# A nanobody on the acidic helix of a bacterial globin

One glutamate stands out on this globin from an Alphaproteobacteria bacterium. It lies in a row of acidic side chains along a helix, and in the starting design an arginine, a lysine and a leucine of the binder converge on it. Nothing here was measured: the structures and the effects on binding all come from computer prediction.

Target sequence: MTIMSVQGENILESLELVSEAQGDLTEPVYAILFDAHPELEPLFALDTDGGVRGSMLQYALECIMDYIGDRTLVTNFVSSSRYVHHGYGVPEHDFDDFFVAIKQCCQATLGARWTDAMDAEWQAMLKDLSNMKGI

Starting binder, a 119-residue nanobody: QVKLQESGGGLVQPGGSLRLSCASSVPVSSLRRMGWYRQAPGKQRELVAGIRKLGLIKYADSVKGRFTISRDDAKNTVFLQMNSLTTEDTAVYYCNAQLRKDGDIIDYWGQGTQVTVSS

Backbone model:
């Protein structure tokens, strides 16, 4: 299969605009995730200070930044993130839903500033990431 | 409205090193992108290295492994460390900054600093 080269410029632009509008994405991302997947919320009952949720978001953002950049480590990042989620009892396929929640959070934050080009690039990246399995 | 001042250019022998600096009149953390372009006589201006607001760095293939871009937000300055220079690196080097204003991306340029790699 030929992987189309996602340039990443629109994804990067959206993240930069979001960073100007919103400081910490942890709460809004997890609110979106738990609204779509309420069965996941009890898995974080002991995460009283948000450290696990913050770590999972950080790993996901690191995967995105590597994907936009050199893509030299992204498969390892995805595999490691799935491993960490498994260790906290989160099913591995739900990590893909996490990337979806991040996209939705960015879209909601930007509102009218969210463009069709951003949407298309994000969707292409999410498809690529969902196909990246640890060997 | 963004003023850029380059420094650090000069004459150097092949294999040598130079460090370019670009001071910005506005906080570099507020800029969408800062970077370096170069233009040799008879050639088009080309990107050498750029750094985006969130820290993503891009290099031209011809300088990867030899040049390093960095940013010092406290000094409002971007640097280009150039190692293992060859005569092919001879050019005027221009600092570039991009500011996002009212949905538009506006480029600002310095006046350039000459780098000459010659025996």
């Amino acid at each position: 299969m030929t992987i189309m080269s996602v340039q990443g410029e629109n994804i990067l632009e959206s993240l930069e605009l979001v960073s100007e509008a919103q400081g910490d994405l942890t709460e809004p991302v997890y609110a979106i995730l738990f609204d779509a997947h309420p069965e996941l919320e009890p898995l974080f009952a002991l995460d009283t200070d948000g450290g696990v949720r913050g770590s999972m978001l950080q790993y996901a953002l690191e995967c995105i930044m590597d994907y936009i950049g050199d893509r030299t480590l992204v498969t390892n990042f995805v595999s490691s993130s799935r491993y960490v989620h498994h260790g906290y009892g989160v099913p591995e396929h739900d990590f893909d839903d996490f990337f979806v929640a991040i996209k939705q959070c960015c879209q909601a934050t930007l509102g009218a500033r969210w463009t069709d080009a951003m949407d298309a690039e994000w969707q292409a990246m999410l498809k690529d990431l969902s196909n990246m399995k640890g060997i | 409205q963004v003023k850029l001042q380059e420094s650090g250019g000069g004459l150097v022998q092949p294999g040598g090193s130079l460090r370019l600096s670009c001071a910005s009149s506005v906080p570099v953390s507020s800029l969408r992108r800062m970077g370096w372009y170069r233009q040799a006589p008879g050639k088009q201006r080309e990107l050498v290295a750029g750094i985006r607001k969130l820290g993503l760095i891009k290099y031209a293939d011809s300088v990867k492994g030899r040049f390093t871009i960095s940013r010092d937000d406290a000094k409002n300055t971007v640097f280009l460390q150039m190692n293992s220079l060859t005569t092919e690196d001879t050019a005027v080097y221009y600092c570039n900054a991009q500011l996002r204003k009212d949905g538009d991306i506006i480029d600002y340029w310095g006046q350039g600093t000459q780098v000459t790699v010659s025996s």

Residues are numbered sequentially along each chain, without an antibody numbering scheme. That glutamate is the target's Glu16, and its row also includes Glu9, Glu13 and Glu20. The binder faces the row with Arg32 in its CDR1 loop, Arg52 and Lys53 in CDR2, and Arg100 in CDR3. Alongside, the binder's Leu54 and Leu56 cover the target's Leu15 and Leu12, respectively.

Each mutant is made from and compared with the reference, the best design up to that point. All substitutions are in the binder.

## The acidic helix and its leucines

Q: The binder's Leu54 rests against the target's Leu15 and Glu16. What does L54Y do?

A: Predicted affinity falls sharply, and the mutant has no reliable bound position. Tyrosine is longer and more rigid than leucine and ends in a polar hydroxyl. This patch probably needs a close fit that the ring cannot provide.

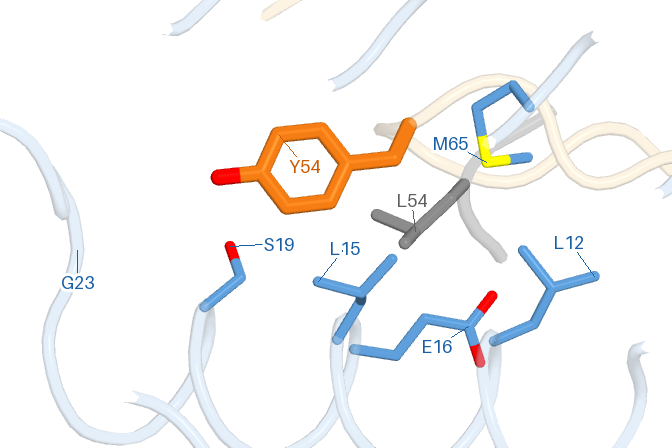
Close-up of L54Y with the target's Leu12, Leu15, Glu16 and Met65, showing the old side chain in gray, the new one in orange and target residues in blue. Only one of the repeated predictions is pictured each time, with dashes for its possible hydrogen bonds; only those that persist from model to model count as bonds in the text.

Q: Arg32 forms salt bridges with the target's Glu9 and Glu13. How does R32N fare?

A: There is a large fall in predicted affinity, and the complex can no longer be modelled with confidence. Asparagine can form hydrogen bonds, but it is short and neutral. It likely lacks the reach and charge that let arginine span these glutamates.

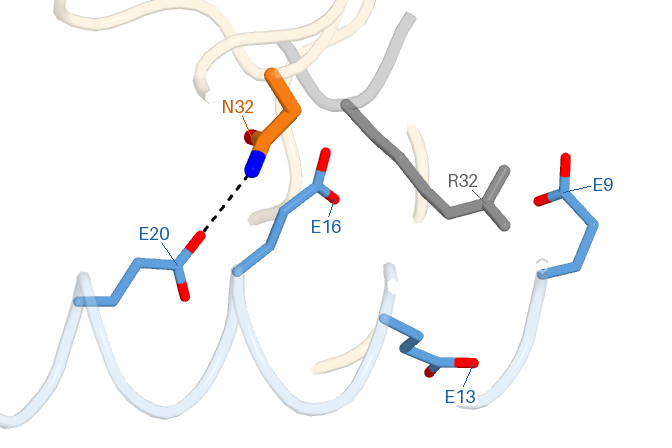
R32N beside the target's Glu9, Glu13, Glu16 and Glu20.

Q: Leu56 lies against the target's Leu12, while Asp107 in CDR3 has no lasting contact with the target. What follows from L56N with D107Q?

A: The pair makes predicted affinity fall steeply, leaving no dependable docking arrangement. One substitution makes a hydrophobic contact polar and the other removes a negative charge. This mutant cannot tell us whether either is harmful alone.

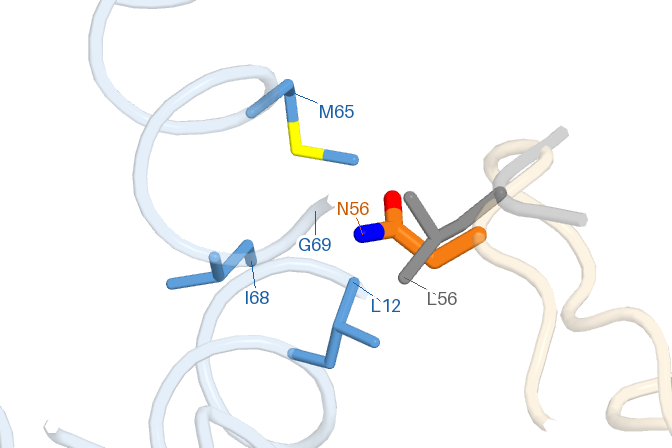
L56N near the target's Leu12, Met65 and Ile68.

Q: R32K changes the partner of the target's Glu9 and Glu13, and L54V changes the residue on its Leu15 and Glu16. What is their joint effect?

A: Predicted affinity falls a long way, and the binder's placement becomes uncertain. Lysine keeps the charge but lacks arginine's broad hydrogen-bonding tip, while valine stays hydrophobic but is shorter than leucine. Either difference could matter, so keeping the chemical class at both positions is not enough here.

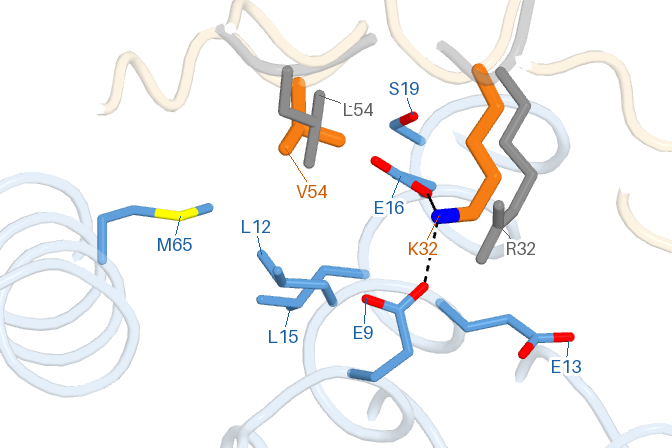
L54V and R32K with the target's Glu9, Glu13, Leu15 and Glu16.

## The rim around the target's Leu12

Q: What if R32N, at the salt bridges to the target's Glu9 and Glu13, is joined by L56Q, at the contact with its Leu12?

A: Predicted affinity falls far below that of the reference, with no trustworthy complex to inspect. R32N does this on its own, so we learn little about glutamine at position 56.

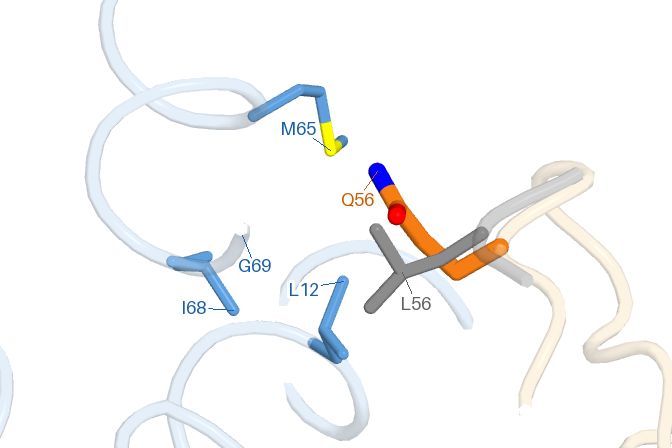
L56Q near the target's Leu12, Met65 and Ile68.

Q: Leu56 touches the target's Leu12, and Arg100 pairs with its Glu13 and leans on its Leu17. Where do L56F and R100A lead?

A: They bring a heavy fall in predicted affinity, and no convincing bound arrangement emerges. Alanine cannot make the salt bridge or offer a long side chain for packing, and phenylalanine may crowd the rim. Their effects cannot be separated.

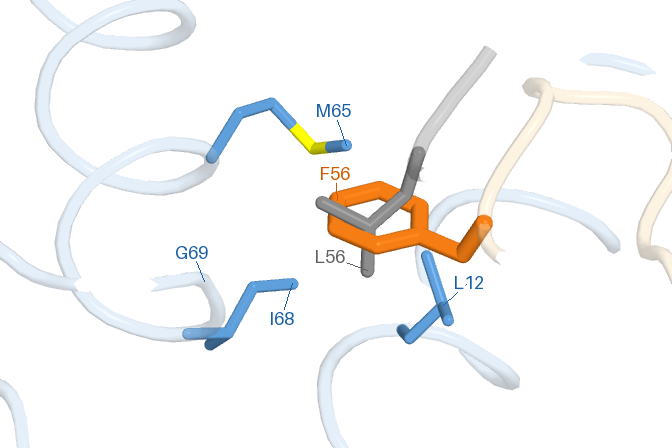
L56F with the target's Leu12, Met65 and Ile68.

Q: Arg52 forms salt bridges with the target's Glu9, Glu13 and Glu16 and lies along its Leu12, while Leu54 meets its Leu15 and Glu16. What about R52L with L54Y?

A: Predicted affinity falls greatly, and the binder has no well-defined position. Leucine cannot pair with glutamates, which is plausibly costly. However, L54Y alone gives the same outcome, so the cost of losing Arg52 is not established.

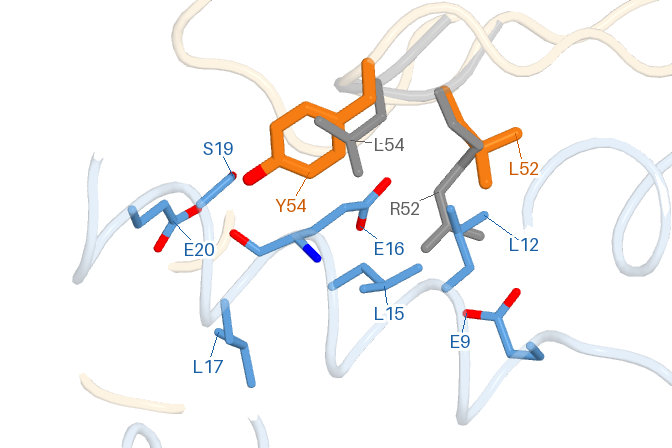
R52L and L54Y, laid onto the earlier design's pose, with the target's Glu9, Leu12, Leu15 and Glu16.

Q: Arg33 in CDR1 has no persistent target contact, and Leu56 sits on the target's Leu12. How does the binder respond to R33G with L56N?

A: Predicted affinity rises, and this mutant becomes the reference. The binder shifts toward the target's N-terminal strand. Asn56 still lies against the target's Leu12, and Gly33 just grazes its Ile3.

The binder's framework residue Tyr37 now packs against that Ile3 and hydrogen-bonds to its backbone, while Arg52 bonds to the backbone of the target's Met4. Arg32 and Arg52 give up their salt bridges to the target's Glu13. Removing the bulky Arg33 may make room for the strand, although this comparison does not isolate either substitution.

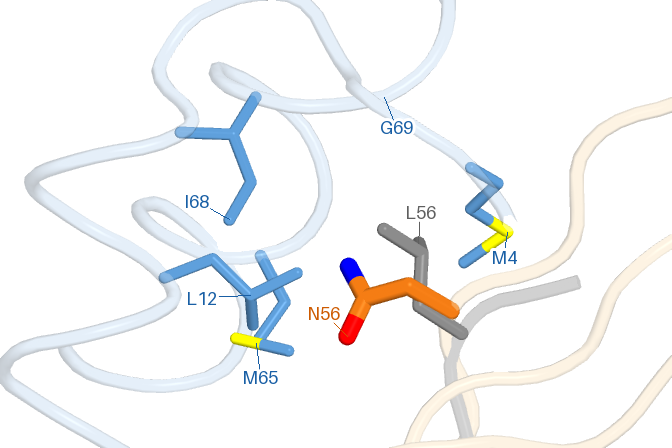
L56N with the target's Met4, Leu12, Met65 and Ile68.

## CDR3 and the neighbouring CDR2 residues

Q: In the new reference, Asp107 only brushes the target's Met1. What does D107Q do here?

A: It makes predicted affinity rise and is carried forward. Gln107 lightly touches the target's Met1, Thr2 and Ile3. Arg32 gains a hydrogen bond to the backbone of the target's Met4, and Leu54 reaches its Leu12, while the newly made strand contacts of Tyr37 and Arg52 are lost. Removing a negative charge may help against an acidic target, but the mixed contact changes give no clear explanation.

This design differs from the earlier L56N and D107Q mutant only by R33G. With those two substitutions present, glycine at position 33 therefore makes a large difference in the predictions.

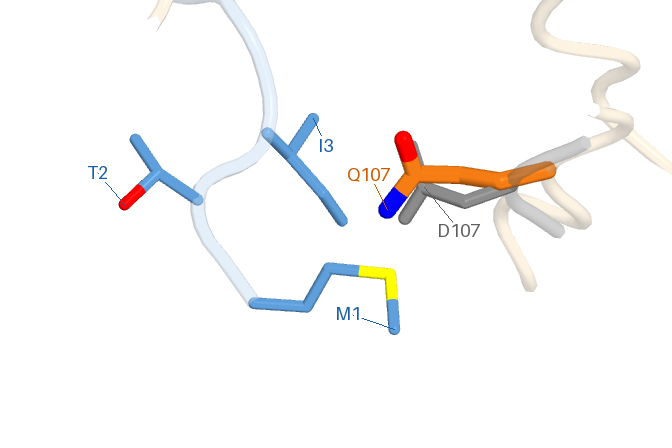
D107Q beside the target's Met1, Thr2 and Ile3.

Q: Arg52 now pairs with the target's Glu9 and Glu16 and packs against its Met4 and Leu12, while Ile105 in CDR3 rests on its Ile3. What comes of R52N with I105E?

A: Predicted affinity falls drastically, and no reliable complex is found. Asparagine removes a positive charge among the glutamates, and Glu105 puts a negative charge where a hydrophobic contact was. Both look unfavorable, but neither is tested alone.

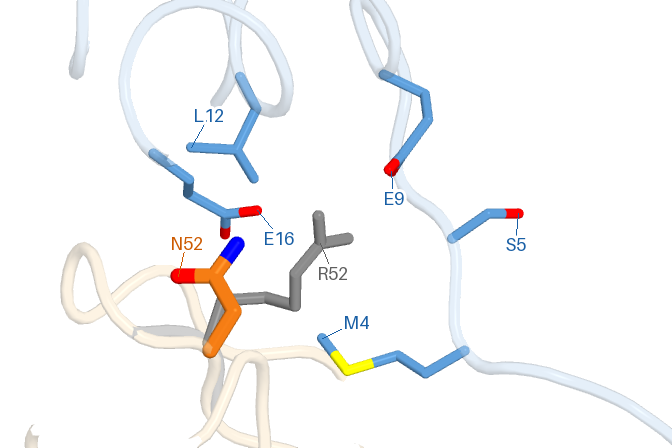
R52N, laid onto the earlier design's pose, with the target's Met4, Glu9, Leu12 and Glu16.

Q: Leu54 nestles among the target's Leu12, Leu15, Glu16 and Met65. Arg100 forms salt bridges with its Glu13 and Glu16 and lies against its Leu17. What happens with L54N and R100Y?

A: A steep fall in predicted affinity comes with an uncertain binding position. Asparagine probably suits the largely hydrophobic patch poorly, and tyrosine has no positive charge to offer the glutamates. Either or both could be responsible.

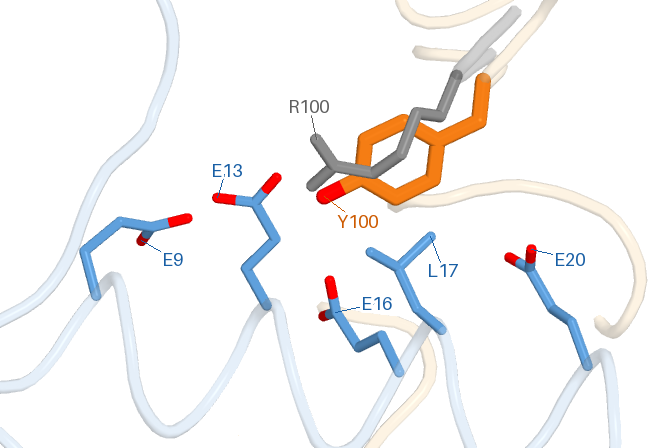
R100Y, laid onto the earlier design's pose, with the target's Glu13, Glu16 and Leu17.

Q: Lys101 in CDR3 makes no regular contact with the target. What is the effect of K101R?

A: Predicted affinity holds about level, and the reference keeps its lysine. Arg101 finds no lasting partner either. Exchanging one positive side chain for another away from the target probably leaves the interface much as it was.

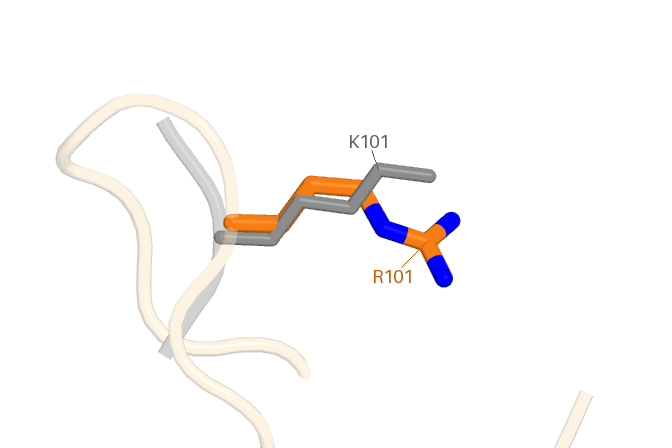
K101R, with no target residue close enough to be drawn.

Q: Gly50 in CDR2 is in faint contact with the target's Met4, and Arg100 engages its Glu13, Glu16 and Leu17. How do G50Y and R100H fare?

A: Predicted affinity falls sharply, although a bound complex can still be modelled. Tyr50 packs against the target's Met4. His100 hydrogen-bonds to the target's Glu13 and lies against its Glu13, Leu17 and Glu20, but makes no salt bridges.

Arg32 and Arg52 regain their pairing with the target's Glu13, and the binder's Lys58 reaches its Val6, while Tyr37 loses a hydrogen bond to the backbone of its Thr2. The mostly neutral histidine may be a poor stand-in for arginine, or the tyrosine may disturb the strand. Either way, new contacts do not guarantee a better prediction.

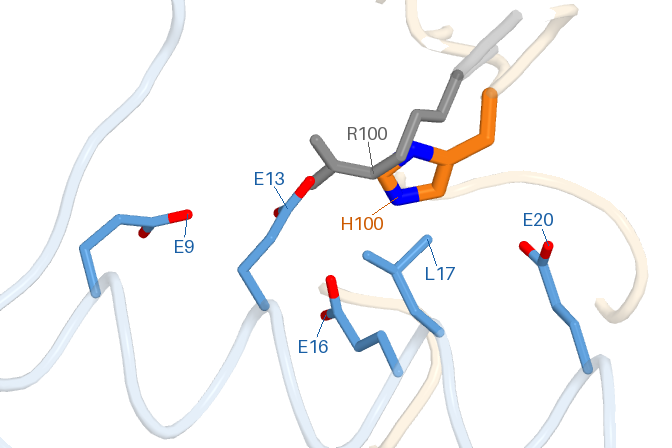
R100H with the target's Glu13, Glu16, Leu17 and Glu20.

## CDR2 beside the target's N-terminus

Q: Lys58 packs against the target's Met4 and hydrogen-bonds to the backbone of its Ser5, while Leu99 in CDR3 has no stable target contact. What do K58L and L99R bring?

A: Predicted affinity rises, and both substitutions enter the reference. Leu58 gives up the hydrogen bond but lies across the target's Met4, Ser5 and Val6. Arg99 stays out of steady contact.

The binder's framework residues Tyr37 and Arg45 gain packing against the target's Met1. Arg52 trades its packing on the target's Met4 for a backbone hydrogen bond there, and Leu54 loses touch with its Leu12. Leucine plausibly suits the hydrophobic Met4 and Val6, but Arg99 could also help through long-range attraction to the acidic surface.

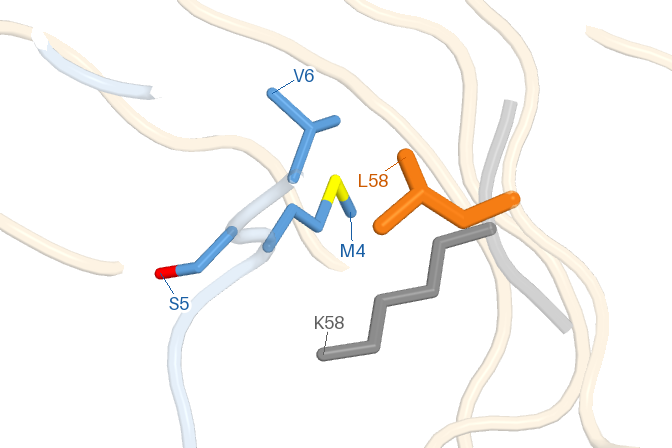
K58L with the target's Met4, Ser5 and Val6.

Q: With Leu58 lying across the target's Met4, Ser5 and Val6, what does L58I do?

A: Predicted affinity is essentially unchanged, so the reference keeps leucine. Ile58 retains the target's Met4 and Val6 but loses Ser5, and the binder's Tyr37 gains packing against the target's Thr2. This spot appears to accept either branched hydrophobic shape.

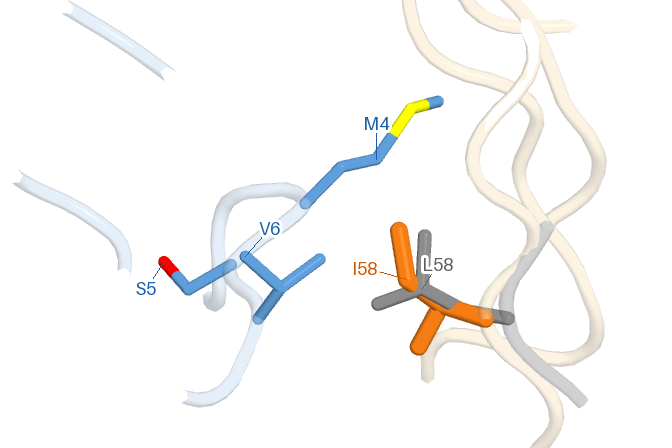
L58I with the target's Met4, Ser5 and Val6.

## What this target wants

The best design carries R33G, L56N, K58L, L99R and D107Q. Its interface is modelled with confidence, and its predicted affinity is far above that of the starting design.

Final binder sequence: QVKLQESGGGLVQPGGSLRLSCASSVPVSSLRGMGWYRQAPGKQRELVAGIRKLGNILYADSVKGRFTISRDDAKNTVFLQMNSLTTEDTAVYYCNAQRRKDGDIIQYWGQGTQVTVSS

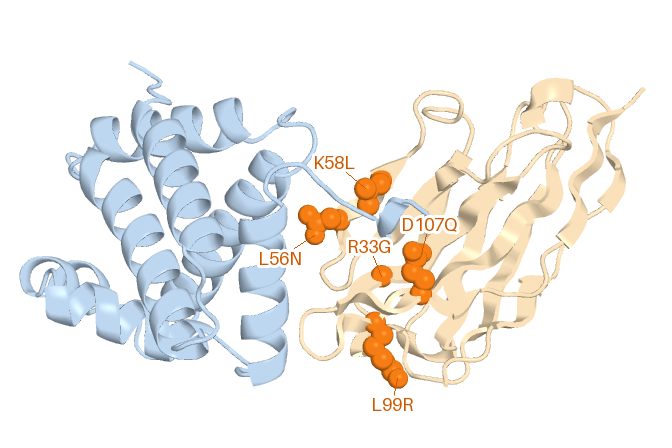
The whole final complex, with the target in pale blue, the binder in pale orange and the side chains that differ from the start as orange spheres.

Along the acidic helix, the predictions favor long, positively charged side chains. The binder's Arg32 pairs with the target's Glu9, Arg52 with Glu9 and Glu16, Arg100 with Glu13 and Glu16, and Lys53 with Glu20. The evidence is most direct for Arg32, since Arg52 and Arg100 change only alongside other residues and Lys53 is never varied.

At the hydrophobic edge, they favor leucine at binder position 54, against the target's Leu15 and Met65. Position 56 can cover the target's Leu12 with asparagine, at least when position 33 is glycine.

At the target's N-terminus, they favor room, hydrophobic packing and backbone hydrogen bonds. The binder has glycine at 33, neutral glutamine at 107, and leucine or isoleucine at 58 against the target's Met4 and Val6. Its Ile105 and Gln98 cover the target's Ile3, and its Tyr37, Arg45 and Trp109 surround Met1. Its Arg32, Arg52 and Gln98 bond to the backbone of the target's Met4, and Tyr37 to that of Thr2.

The predictions argue against tyrosine at binder position 54, asparagine at 32, and restoring Arg33 or Asp107. Every mutant that replaces an arginine facing the glutamate row fares much worse, so those arginines are best kept.